# Designing a minibinder against PaaJ

The target was the bacterial phenylacetate-CoA oxygenase subunit PaaJ.

Target sequence: MTKEAIYSILEAVTDPEIPVITIAELGILRDVAIDEAQQTITVYITPTYNGCPATDVIAHTVRKTLEDAGYDKVKVVSLIDPAWTTDWITAEGRQKLLEYGIAPPAESTTDASFLSGKSPVVHCPQCGSDQTELVSRFGSTPCKALYKCNTCHEPFDYFKCH

Starting minibinder: SRRRRIYERYMRRLIREVRNEEIKEIAERFLEMDLRNADREVRERGASEENLRILLASVAEDRRRIVERHGGLEGFDVDRFFREFFEELQ

All structures and binding effects here are computed predictions, which only experiments could confirm.

## Helix 3 and the target's strands

We began with V59T, where the binder's valine only grazed the target's Gly139 and Ser140. The result was a predicted gain. Threonine settled against Ser140, and binder Asp62 formed a salt bridge with target Lys144. A hydroxyl probably suited this polar loop better than a methyl group. This design became the template, the best so far and the basis for further substitutions.

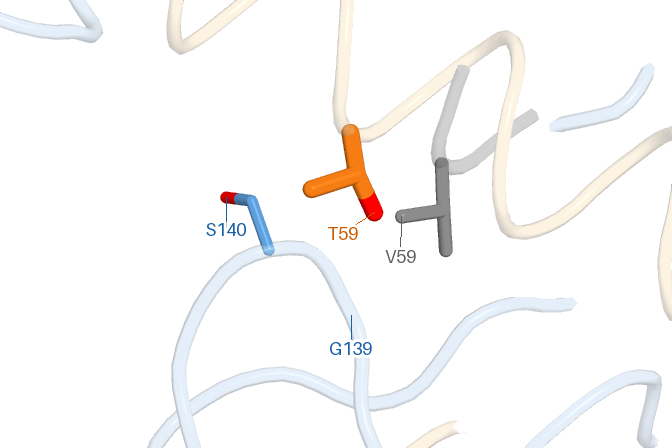
V59T beside target Gly139 and Ser140, with the old side chain gray, the new one orange and target residues blue. Here and below, any dashes link polar atoms that lie close in one sampled model; the text counts only contacts that most of the models share.

Round 2 tried I54L, at an isoleucine resting on the target's Val135, Leu146 and Pro155. The predicted effect was positive, and Leu54 joined the template. Leucine touched only Val135, so the contacts did not explain the gain. Its greater ease in forming a helix may have helped.

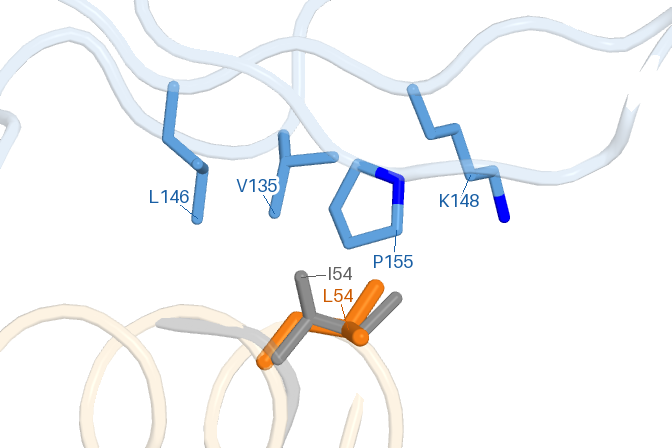
I54L with target Val135, Leu146, Lys148 and Pro155.

In round 3, N51D/L54I changed two binder residues that leaned on target Val135. A large predicted loss followed, and no reliable binding arrangement emerged. The pair undid the previous gain and added a charge beside a nonpolar residue, but their shares could not be separated.

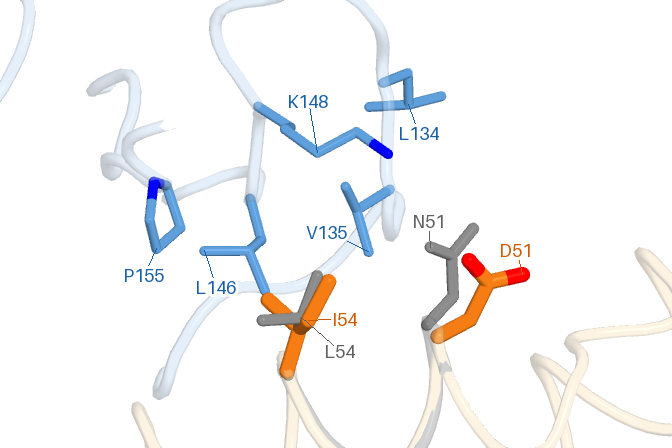
N51D/L54I with target Leu134, Val135, Leu146, Lys148 and Pro155.

## Around the target's Val135 and Arg137

Round 4 tested E41Q/N51D. Binder Asn51 touched target Val135, while Glu41 lay along Ser136, Arg137 and Phe138, holding Arg137 by a salt bridge and a backbone hydrogen bond. The pair was predicted to be severely damaging. Asp51 stayed on Val135, but Gln41 merely brushed Ser136 and Phe138. Losing the hold on Arg137 plausibly contributed.

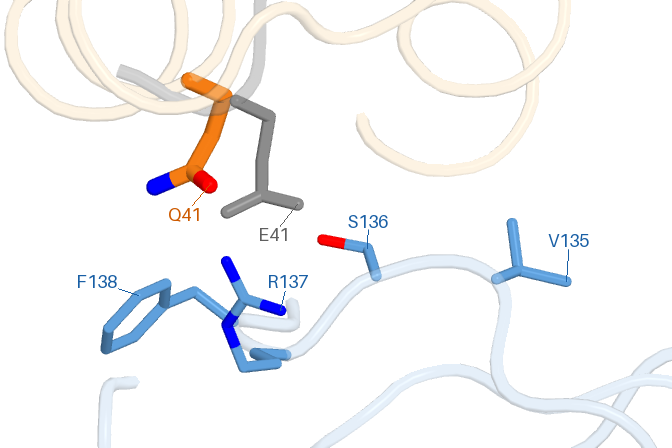
E41Q with target Val135, Ser136, Arg137 and Phe138.

Next came R40I in round 5. The binder's arginine rested on target Phe138, near the like charge of Arg137. The predicted effect was strongly negative. Isoleucine still reached Phe138, but neighboring Glu41 lost its bonds to Arg137, which may have outweighed any relief from repulsion.

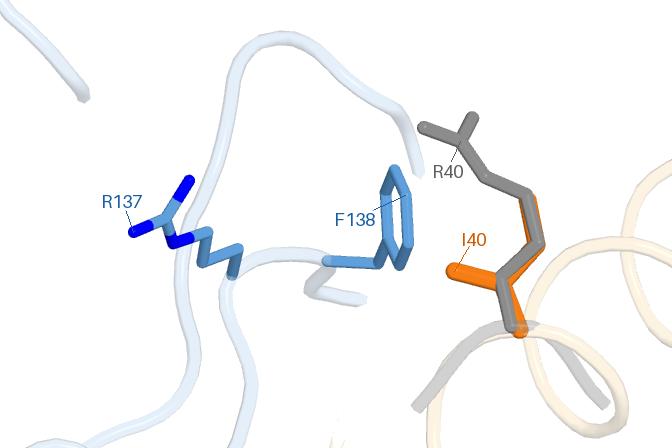
R40I beside target Arg137 and Phe138.

Round 6 took N51D alone, replacing the asparagine against target Val135. This gave a predicted loss. Aspartate kept the contact and hydrogen bonds appeared elsewhere, so perhaps the cost lay in partly burying a charge. The loss was smaller than in round 4, suggesting that E41Q had added harm there.

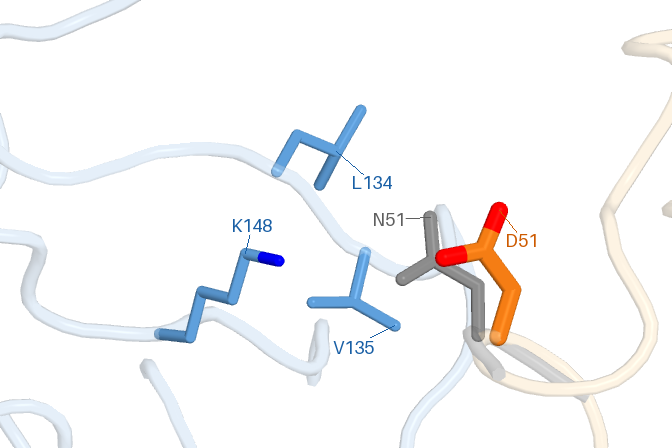
N51D with target Leu134, Val135 and Lys148.

## Helix 2 against the target's Pro142 and Pro53

In round 7, M33V replaced a binder methionine that lay against target Pro142. It was predicted to be highly damaging. Valine made no lasting contact with the target, probably because it was too short to span the gap.

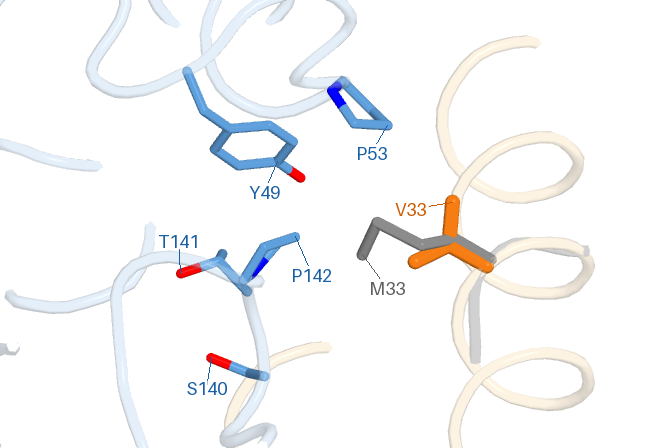
M33V with target Tyr49, Pro53, Ser140, Thr141 and Pro142.

Round 8 introduced I26K, where the binder's isoleucine covered target Pro53, Asp56 and Val57. The outcome was a predicted loss. Lysine formed a salt bridge with Asp56 but left the other two, and binder Glu22 lost its links to target His60 and Arg63. The new ion pair apparently could not repay the lost nonpolar packing.

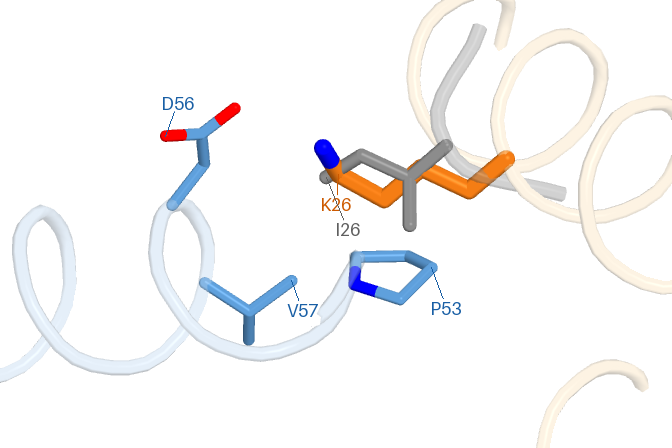
I26K with target Pro53, Asp56 and Val57.

Round 9 combined I26F/T59L, changing that same isoleucine and the threonine on target Ser140. The predicted effect was negative. Phe26 met Pro53, Ala54 and Val57, and Leu59 still touched Ser140, but binder Phe30 lost target Ala54. Crowding by the new ring or removal of the hydroxyl could have been responsible.

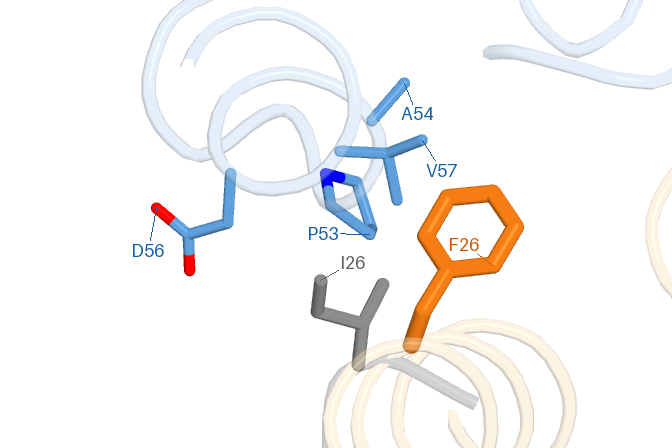
I26F with target Pro53, Ala54, Asp56 and Val57.

For round 10, F30M/R40I replaced the binder's phenylalanine on target Pro53 and Ala54 and its arginine on Phe138. The predicted loss was large, and the binder could not be placed with confidence. R40I had been very costly alone, so this said little about methionine at position 30.

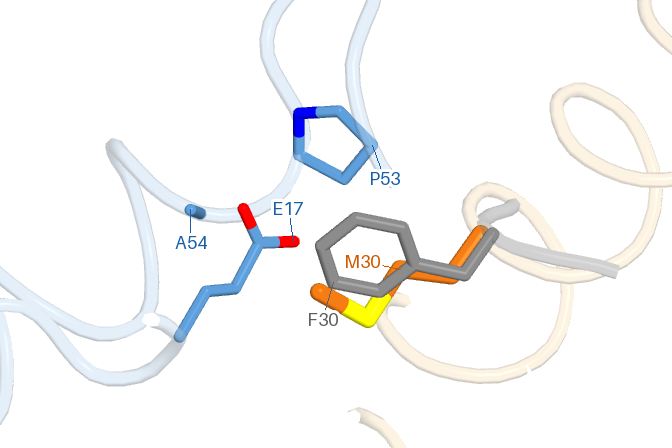
F30M with target Glu17, Pro53 and Ala54.

## Across both binding helices

Round 11 tried L54F/I66M. Binder Leu54 touched target Val135, and Ile66 touched Pro16, Glu17 and Val57. Together they were predicted to be very damaging. Phe54 reached Val135, Lys148 and Pro155, while Met66 kept Pro16 and Val57 but lost Glu17. Binder Met33 also left target Pro142, hinting that the new side chains had shifted the fit, though neither could be blamed individually.

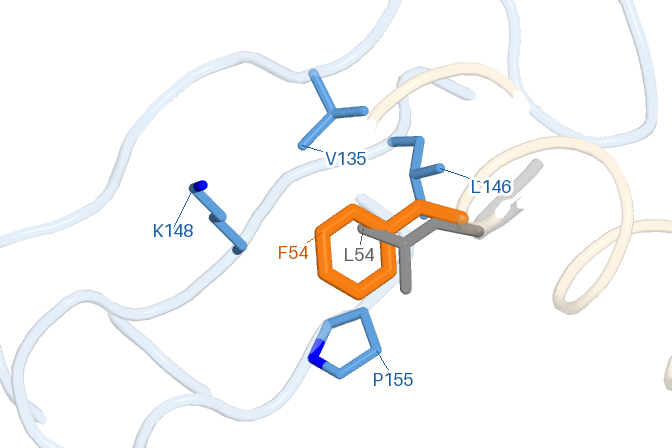
L54F with target Val135, Leu146, Lys148 and Pro155.

In round 12, E22S/L54Q changed the leucine on target Val135 and a glutamate that hydrogen-bonded to target His60 and paired with target Arg63. There was a predicted loss, and the binder docked differently. Ser22 had no stable partner, and Gln54 only skimmed target Pro19. Giving up two separate footholds may have let the binder move.

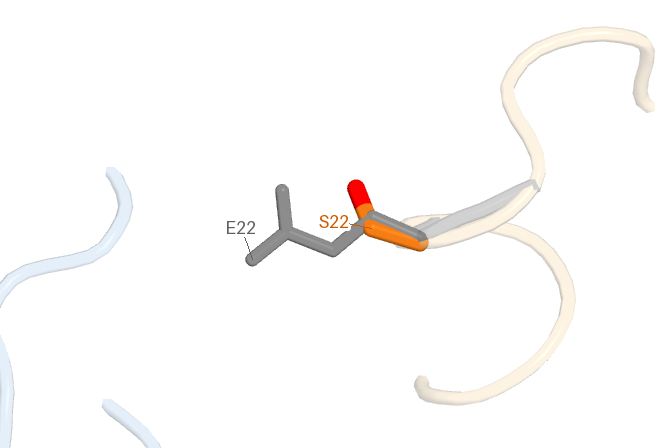
E22S, with the old binder laid onto the new pose and no target residue close enough to draw.

Round 13 tested R29L/D62M. Binder Arg29 lay on target Pro53 and paired with Asp56. Binder Asp62 bonded to target Ser140 and Lys144, while sitting against Glu17 and near Asp157, both like charges. The predicted effect was sharply negative, with no dependable docked structure. Removing two salt bridges was a possible cause, though neither substitution was isolated.

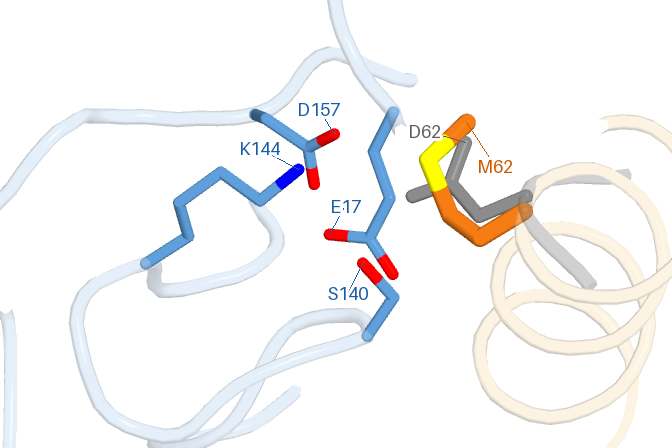
D62M with target Glu17, Ser140, Lys144 and Asp157, the variant laid onto the earlier design's pose.

Round 14 returned to the leucine on target Val135 with L54V. It was predicted to be damaging. Valine touched Leu146 and Pro155 instead, and binder Leu55 replaced Ser58 against Leu146. Both valine and isoleucine had now trailed leucine, suggesting that branching next to the backbone suited this helical site poorly.

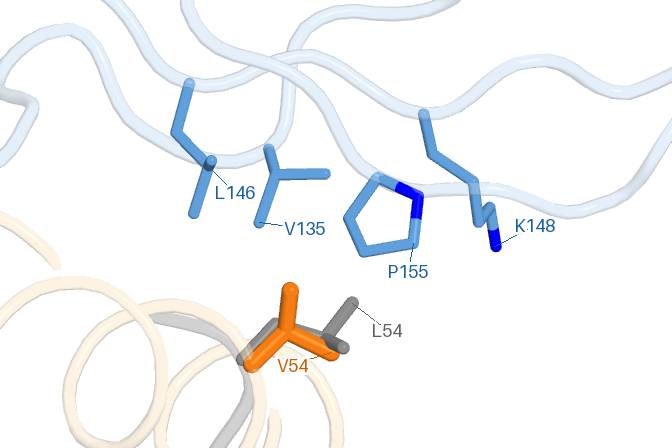
L54V with target Val135, Leu146, Lys148 and Pro155.

In round 15, R29A shortened the binder arginine that touched target Pro53 and paired with Asp56. This brought a large predicted loss. Alanine still met Pro53, pointing to the missing salt bridge as the likely cause, in keeping with round 13.

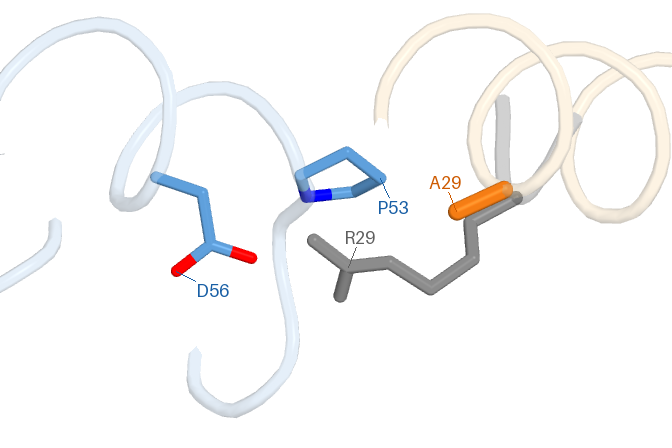
R29A beside target Pro53 and Asp56.

## The connecting loop and helix 3

Round 16 combined A47M/H70Y. The binder's Ala47, in the loop between helices 2 and 3, had no regular target partner, while His70 touched target Val57. The pair was predicted to be advantageous and was carried into the template. Met47 reached target Ser136, and Tyr70 covered Pro16 as well as Val57. Binder Glu41 and Asn51 gained hydrogen bonds to target Ser136 and Lys148, respectively. Either larger side chain, or both, may have helped by extending the interface.

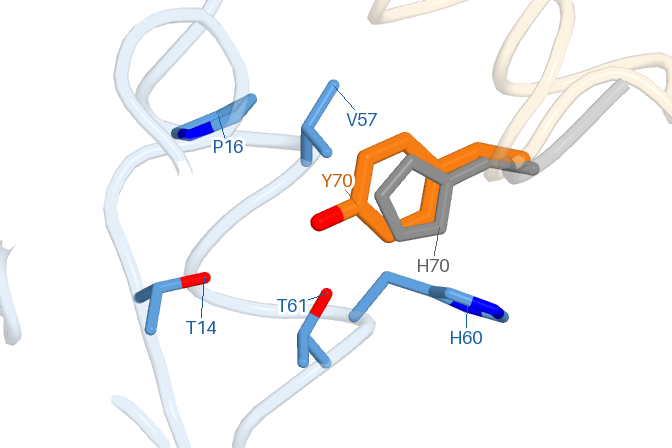
H70Y with target Thr14, Pro16, Val57, His60 and Thr61.

Round 17 tried R63F. The binder's Arg63 paired with target Glu17 and lay against Ser140, hydrogen-bonding to its backbone. The predicted effect was negative, so the template kept arginine. Phenylalanine found no consistent contact, presumably because its ring could replace neither polar bond.

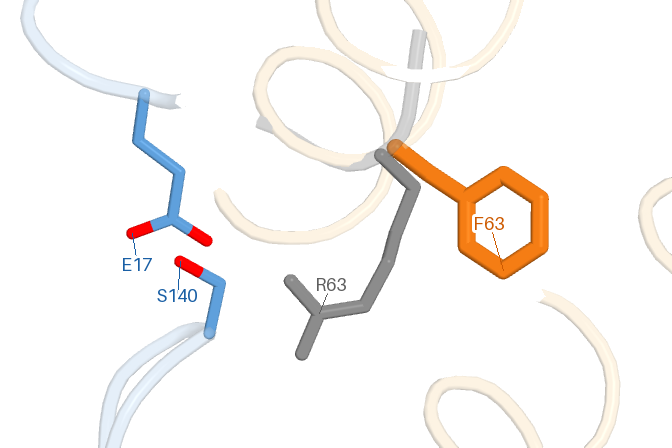
R63F beside target Glu17 and Ser140.

## What the target asks of a binder

The best design came from round 16 and carried A47M/I54L/V59T/H70Y. It showed a large predicted gain over the start, with a confidently modelled interface.

Final sequence: SRRRRIYERYMRRLIREVRNEEIKEIAERFLEMDLRNADREVRERGMSEENLRLLLASTAEDRRRIVERYGGLEGFDVDRFFREFFEELQ

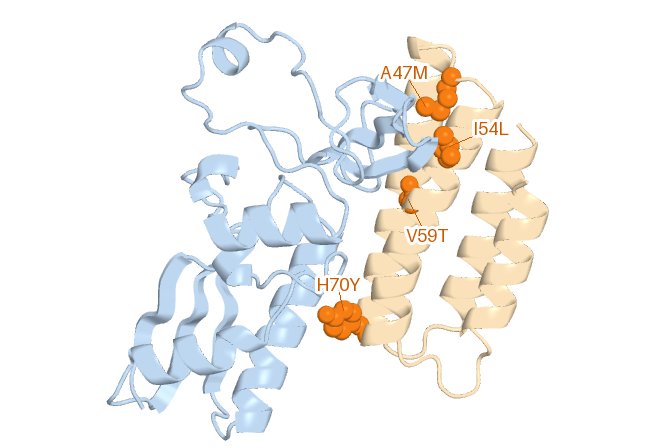
The whole final complex, with the target pale blue, the binder pale orange and side chains that differ from the start as orange spheres.

The predictions favored nonpolar side chains of particular shapes: binder Ile26 over target Pro53 and Val57, the long Met33 reaching Pro142, and Leu54 on Val135. Beside Ser140 they preferred threonine to valine at binder position 59, and beside Val135, neutral asparagine to aspartate at 51. Met47 and Tyr70 were favored as a pair.

They also favored keeping the binder's charged anchors: Arg29 for target Asp56, Arg63 for Glu17 and, with less direct evidence, Glu41 for Arg137 and Asp62 for Lys144. Binder Arg40 on Phe138 was worth retaining despite the positive charge nearby.

They argued against shortening Met33, trading nonpolar packing for charge at binder position 26, placing isoleucine or valine at 54, and swapping those arginines for nonpolar residues. An added contact did not ensure a predicted gain, especially when existing contacts were lost along with it.